# A minibinder against a BFN domain-containing protein

The target was a BFN domain-containing protein from Planctomycetota.

Target sequence: MLVPVNISRLLIREMADSQFVTLQEVEGSRSFPIAIGLNEAFAIERRMNGTVPPRPQTHDLLDSILASMDAKLVRIEIHDLDAGTFHARLVLEHEGRSITVDSRPSDALALGVASDTPVFVEDAVIEEAGSVASSSDGGGPSESPGFDEDLDEDDSEFQ

Starting binder: QRYIRVPEQLKGLWHYLTIIDVNPEGDEEREREIERILEEIREVRDDPERVERLLERLVRVLQ

The predicted pose of the binder on its target:
Amino acid sequence: MLVPVNISRLLIREMADSQFVTLQEVEGSRSFPIAIGLNEAFAIERRMNGTVPPRPQTHDLLDSILASMDAKLVRIEIHDLDAGTFHARLVLEHEGRSITVDSRPSDALALGVASDTPVFVEDAVIEEAGSVASSSDGGGPSESPGFDEDLDEDDSEFQ
Amino acid sequence: QRYIRVPEQLKGLWHYLTIIDVNPEGDEEREREIERILEEIREVRDDPERVERLLERLVRVLQ
Repeated sequence: MLVPVNISRLLIREMADSQFVTLQEVEGSRSFPIAIGLNEAFAIERRMNGTVPPRPQTHDLLDSILASMDAKLVRIEIHDLDAGTFHARLVLEHEGRSITVDSRPSDALALGVASDTPVFVEDAVIEEAGSVASSSDGGGPSESPGFDEDLDEDDSEFQ
Repeated sequence: QRYIRVPEQLKGLWHYLTIIDVNPEGDEEREREIERILEEIREVRDDPERVERLLERLVRVLQ
């Protein structure tokens, strides 16, 4: 069951490895943080404040692509918390059809804040995220899995 | 909406703690603690070690 939420807090500490966006139920008391990257946090901040850069940045470019294709971002769904990683999707409308696009929560939020796009969370996700956040001793769930170790194991090191 | 930006210096480089508090969660005691910490930071802003400790406390309250 999808539950409407909005951004209640954005915490950017430039010296930290992770930044935090907090989502809160529109008609309830539950909230949970998502650990995000610095660039995505800045994008959310800038677009939330309505600041227009002299050249389009990534999320402004995405808005322009959607507009050029006559597609509309209808809603954002944060639908899964899997192995400590949040999964989101964009729900688009194009010529009467619904299209879903996989996304990180941070990119979805950065895209949607400029147009007050509705955000929803699966009930099971907010319930799970709330219990993990209250323990908060590992940095909590994030939107990114750890970087893949396979890149460091390239066989160029071995003869 | 509350927009807070606190400078933080580490190894001679300036960085920022930025807080955008769109809809305070309604916990009055937590909000008063945040306000006390911010006031202390303003009062001791010339003491980097005290500011650093206050920023760490602020981050813990906000998480």

Nothing was measured in a laboratory: all structures were computed, and each effect was judged from the predicted interface.

## Contacts from the binder's helices and strands

Round 1 changed leucine 62 to arginine in the starting design, the first template. In the binder's second helix, Leu62 had rested against the target's Arg9 and Leu11 and made a backbone hydrogen bond to Arg9. Predicted affinity fell sharply. No reliable pose emerged, perhaps because a long, positive side chain was a poor neighbour for the target's arginine.

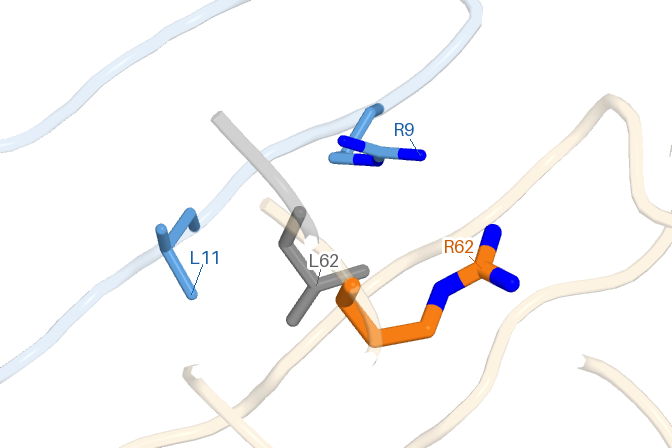
Leucine 62 to arginine beside the target's Arg9 and Leu11, with the old side chain gray, the new one orange and target residues blue. Here and below, any dashes link polar atoms that lie close in one sampled model; the text follows the consensus of the predictions, so the two can differ.

In round 2, tyrosine 3 became phenylalanine, removing the hydroxyl from a first-strand residue that had hydrogen-bonded to the target's Glu45. The result was a predicted loss. The binder could not be placed with confidence, suggesting that the ring alone was no substitute for that polar contact.

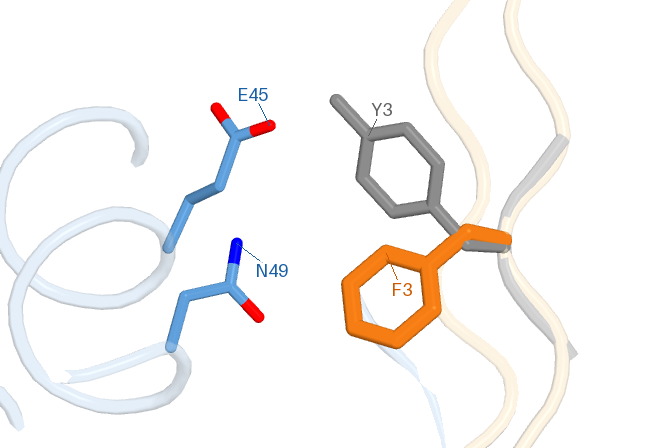
Tyrosine 3 to phenylalanine, with the target's Glu45 and Asn49.

Round 3 changed arginine 30 to glutamate in the first helix, where Arg30 had lain close to the like charge of the target's Arg9. Predicted affinity was much lower, and the pose was uncertain. Charge alone would have favoured the edit, so the contacts left this result unexplained.

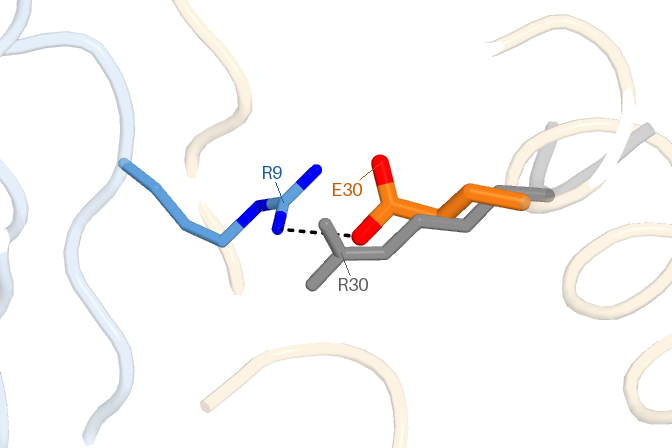
Arginine 30 to glutamate, with the target's Arg9.

Round 4 took arginine 5 to glutamine. This first-strand residue had only grazed the target's Glu14 and Glu45. A large predicted loss followed, with no dependable pose. The arginine may have attracted the two acidic groups even without close contact.

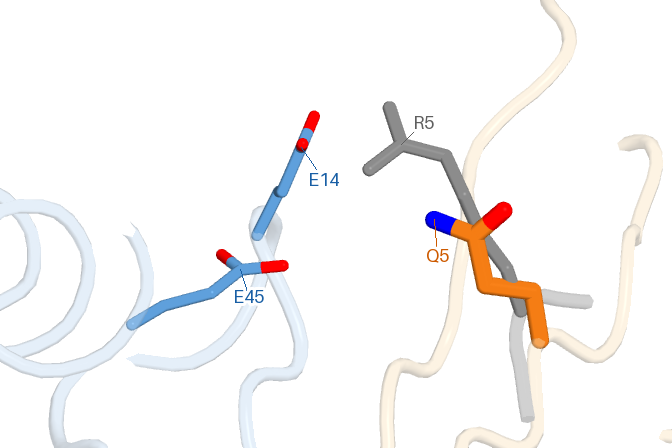
Arginine 5 to glutamine, with the target's Glu14 and Glu45.

Round 5 combined histidine 15 to valine with asparagine 23 to isoleucine. His15, on the second strand, had leaned on the target's Met15, while Asn23, in the following loop, had shared a backbone hydrogen bond with the target's Ser8. Predicted affinity dropped steeply, and the model found no convincing arrangement. Losing the ring or the polar loop side chain could have been responsible.

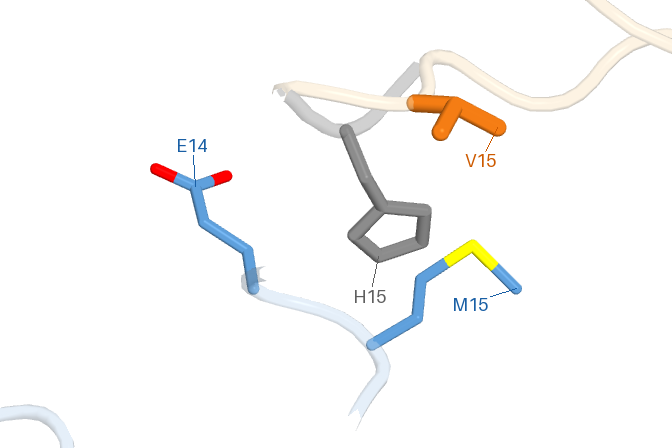
Histidine 15 to valine, with the target's Glu14 and Met15.

## The first helix and the loop before it

Round 6 changed arginine 30 to histidine, again replacing the positive charge near the target's Arg9. Predicted affinity was essentially unchanged, and the template stayed. His30 made no lasting target contact, so simply removing the repulsion apparently offered little.

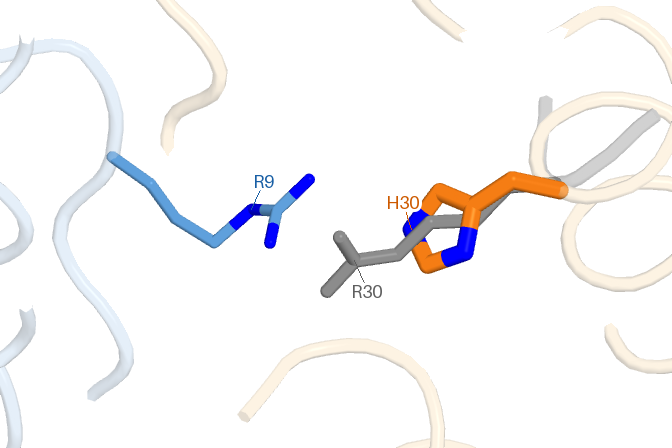
Arginine 30 to histidine, with the target's Arg9.

Round 7 paired valine 22 to leucine with arginine 30 to glutamate. Val22 had touched the target's Ile7 and Ser8 and hydrogen-bonded to Ser8 backbone to backbone, and Arg30 had faced the target's Arg9. The pair gave a predicted gain and became the template.

In a shifted pose, Leu22 kept the valine's contacts and also reached the target's Met48, while Glu30 formed a salt bridge with the target's Arg9. The binder's Pro7, Asn23 and Val59 picked up the target's Phe158, Gln24 and Leu11, respectively, although its Glu56 lost a salt bridge to the target's Arg13. Since Glu30 alone had fared badly, the longer leucine may have supported a pose in which the glutamate could pair. Leu22 was never tested alone.

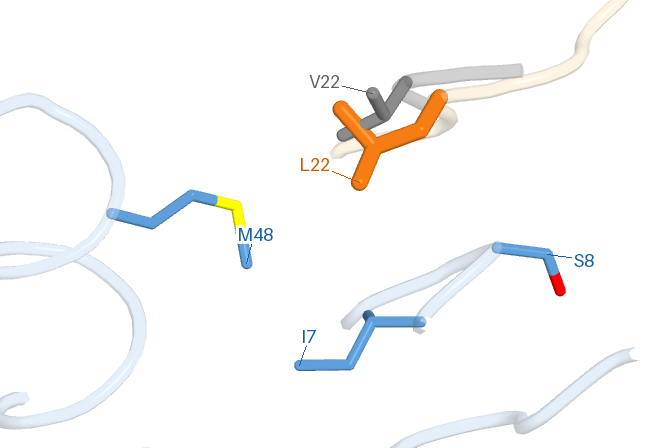
Valine 22 to leucine, with the target's Ile7, Ser8 and Met48 and the old binder laid onto the new pose.

## The second helix and outlying positions

Round 8 changed proline 48 to leucine and glutamate 49 to arginine, two second-helix residues without persistent target contacts. The predicted loss was large, and no trustworthy pose remained. Contacts did not explain it, though proline often helps start a helix and the binder's own structure may have suffered.

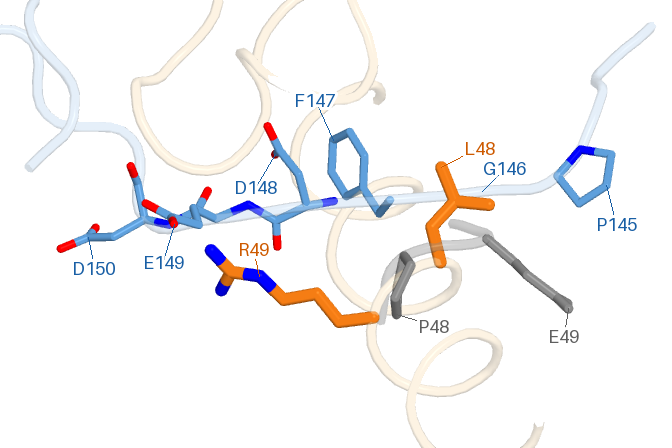
Proline 48 to leucine and glutamate 49 to arginine, laid onto the earlier pose, with the target's Pro145 through Asp150.

In round 9, isoleucine 41 to alanine in the first helix accompanied arginine 50 to leucine in the second. Neither original residue had consistently touched the target. Predicted affinity fell far below the template's, and the binder's placement was unclear. Weakened packing within the binder was one possible cause, but the edits could not be separated.

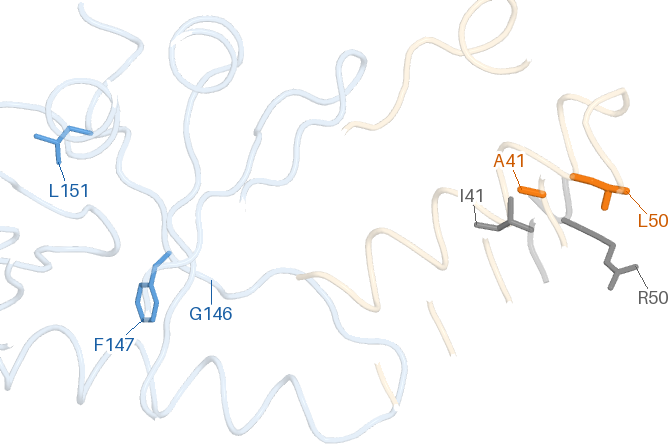
Isoleucine 41 to alanine and arginine 50 to leucine, with the target's Gly146, Phe147 and Leu151.

Round 10 changed tryptophan 14 to aspartate and leucine 62 to methionine. Trp14, on the second strand, had no stable target contact, whereas Leu62 lay against the target's Arg9 and Leu11. Predicted affinity was lower. Asp14 found no partner, and Met62 kept its contacts with Arg9 but left Leu11. As the pose moved, the binder's Lys11 and Glu52 engaged the target's Met15 and Arg13, while its Pro7, Leu10 and Tyr16 lost packing against the target's Phe158, Met15 and Glu14. Either edit could have driven this apparently unfavourable exchange.

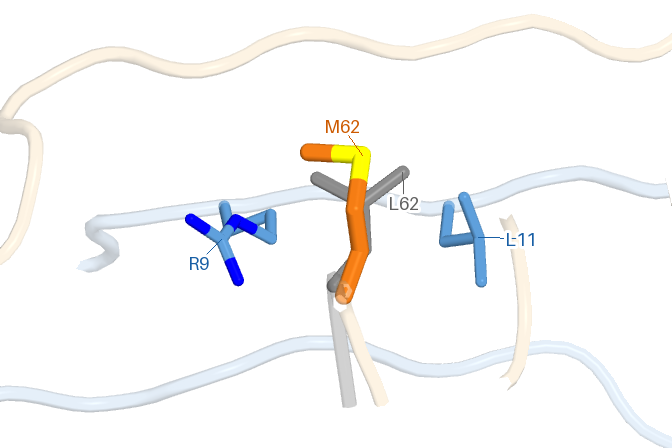
Leucine 62 to methionine, with the target's Arg9 and Leu11.

Round 11 tested glutamate 49 to arginine alone, at a position with no regular target partner. It produced a predicted loss. Arg49 also stayed clear of the target, but the pose shifted, and the binder's Pro7, Glu8 and Tyr16 lost packing against the target's Phe158, Met15 and Glu14. The effect seemed indirect, and its smaller size suggested that the proline edit had added to the loss in round 8.

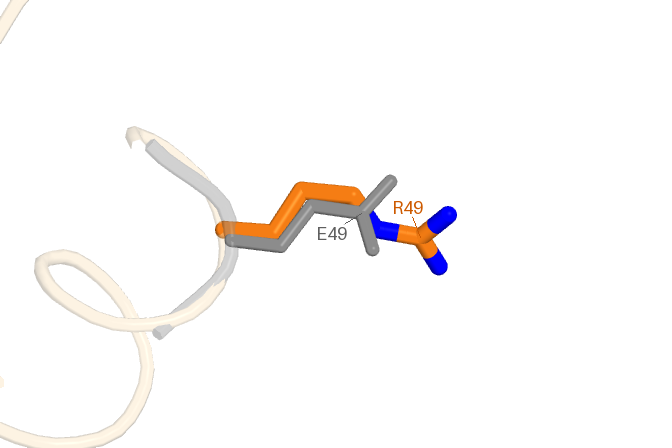
Glutamate 49 to arginine, with the old binder laid onto the new pose and no target residue near enough to draw.

## Side chains facing the target's Arg9, Met15 and Phe20

Round 12 changed valine 6 to threonine and glutamate 8 to glutamine, both on the first strand. Val6 had touched the target's Phe158, and Glu8 had formed a salt bridge with the target's Arg13 while lying against Met15. Predicted affinity fell heavily. In the altered pose, Thr6 had no steady partner and Gln8 only brushed Met15. The binder's Val59 reached the target's Arg13, but its Leu17 left the target's Leu11. The missing salt bridge was a plausible cause, although the more polar threonine could also have contributed.

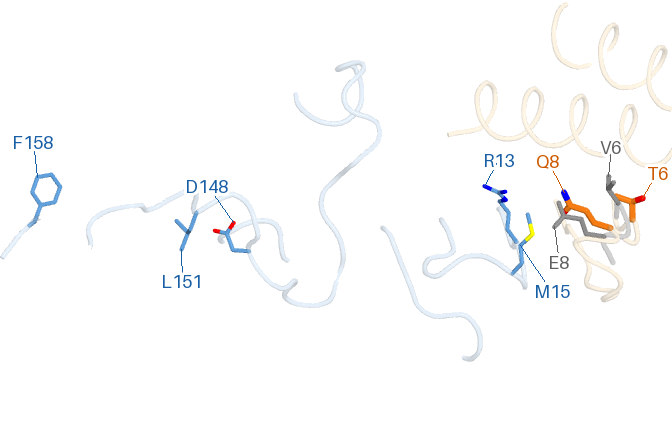
Valine 6 to threonine and glutamate 8 to glutamine, with the target's Arg13, Met15 and Phe158 among the residues drawn.

Round 13 took glutamate 30 to histidine, replacing a salt-bridge partner of the target's Arg9. This brought a large predicted loss. The pose shifted, and His30 scarcely reached Arg9. Histidine had been harmless in place of arginine in round 6, so the template containing Leu22 probably depended on the charge pair.

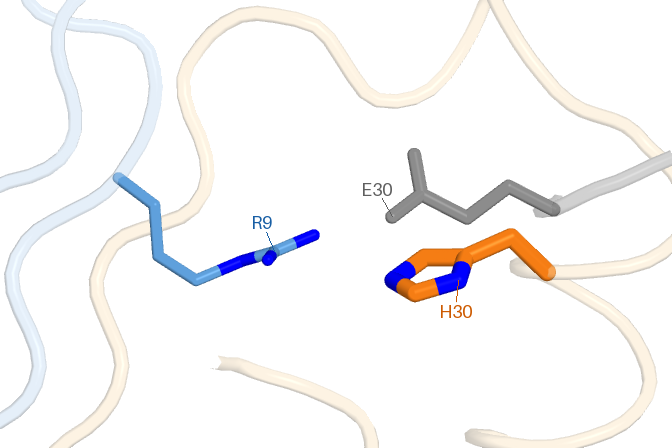
Glutamate 30 to histidine, with the target's Arg9.

Round 14 combined arginine 50 to histidine with glutamine 63 to leucine. Arg50 had no sustained target contact, and the terminal Gln63 had rested on the target's Phe20. Predicted affinity declined. His50 stayed unengaged and Leu63 still met Phe20, but a shift separated the binder's Pro7 and Glu8 from the target's Phe158 and Met15. Those lost contacts may have mattered, though neither edit could be singled out.

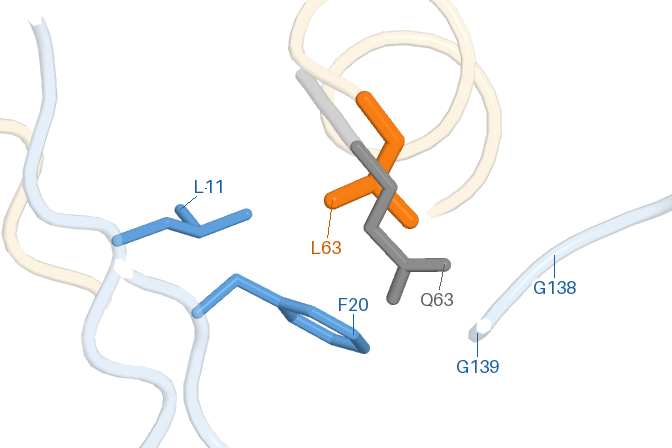
Glutamine 63 to leucine, with the target's Leu11, Phe20, Gly138 and Gly139.

Round 15 changed leucine 62 to alanine, trimming the side chain that lay on the target's Arg9 and Leu11. Predicted affinity rose sharply, and this design became the template. Ala62 retained the backbone hydrogen bond to Arg9. In the new pose, the binder's Ile19 settled against both target residues and its Glu31 added a salt bridge to Arg9, while its Pro7 and Tyr16 lost packing against the target's Phe158 and Glu14. The small side chain probably made room for a better fit, consistent with the losses in designs carrying arginine or methionine here.

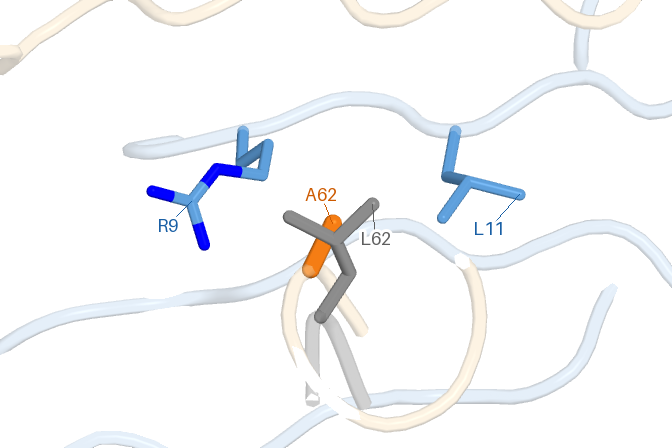
Leucine 62 to alanine, with the target's Arg9 and Leu11.

Round 16 changed histidine 15 to tyrosine, where His15 had been touching the target's Glu14 and Met15. Predicted affinity was higher, and the edit was kept. Tyr15 held both contacts, and the pose adjusted so that the binder's Tyr16 regained packing and a backbone hydrogen bond with Glu14. The larger ring may have seated the strand better against this target loop, which would also fit the loss in the design carrying valine.

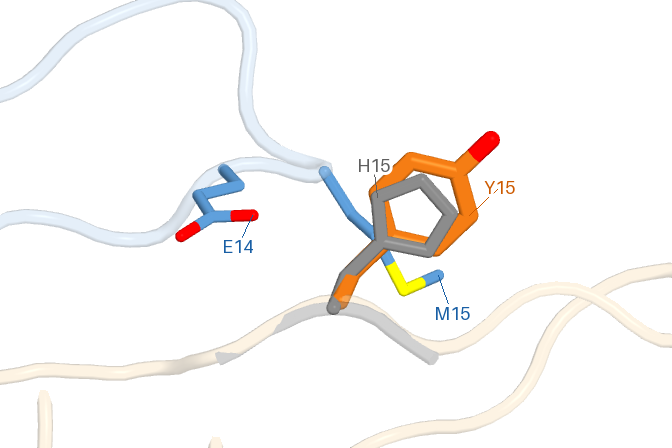
Histidine 15 to tyrosine, with the target's Glu14 and Met15.

## The interface as a whole

The best design came from round 16 and carried Tyr15, Leu22, Glu30 and Ala62. Its interface was modelled with confidence, and its predicted affinity was much higher than that of the starting design.

Final binder: QRYIRVPEQLKGLWYYLTIIDLNPEGDEEEEREIERILEEIREVRDDPERVERLLERLVRVAQ

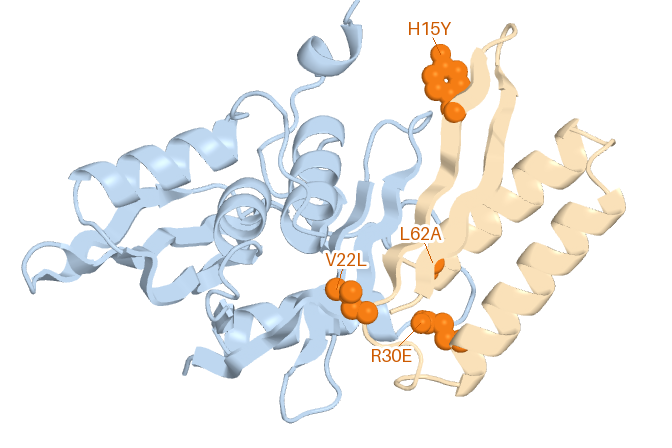
The final complex, with the target pale blue, the binder pale orange and the side chains that differ from the start as orange spheres.

The predictions favoured a binder that paired its backbone with the target's Ser8, Leu10, Ile12 and Glu14, through binder positions 22, 20, 18 and 16. Hydrophobic side chains flanked this pairing: Leu22 met the target's Ile7 and Met48, Ile20 its Leu10, and Ile19 and Val59 its Leu11. The target's Glu14 and Met15 suited an aromatic ring at binder position 15, and its Glu45 suited the hydroxyl of the binder's Tyr3, with Arg5 nearby.

Acidic binder residues served the target's arginines, with Asp21, Glu30 and Glu31 around Arg9, and Glu8 and Glu52 at Arg13. Glu30, however, was favoured only in designs with Leu22. The predictions preferred a small side chain at position 62 and argued against a long or positive one. They also discouraged removing established polar contacts, reversing the charge of the binder's Glu49, or assuming that residues outside the interface could be changed freely.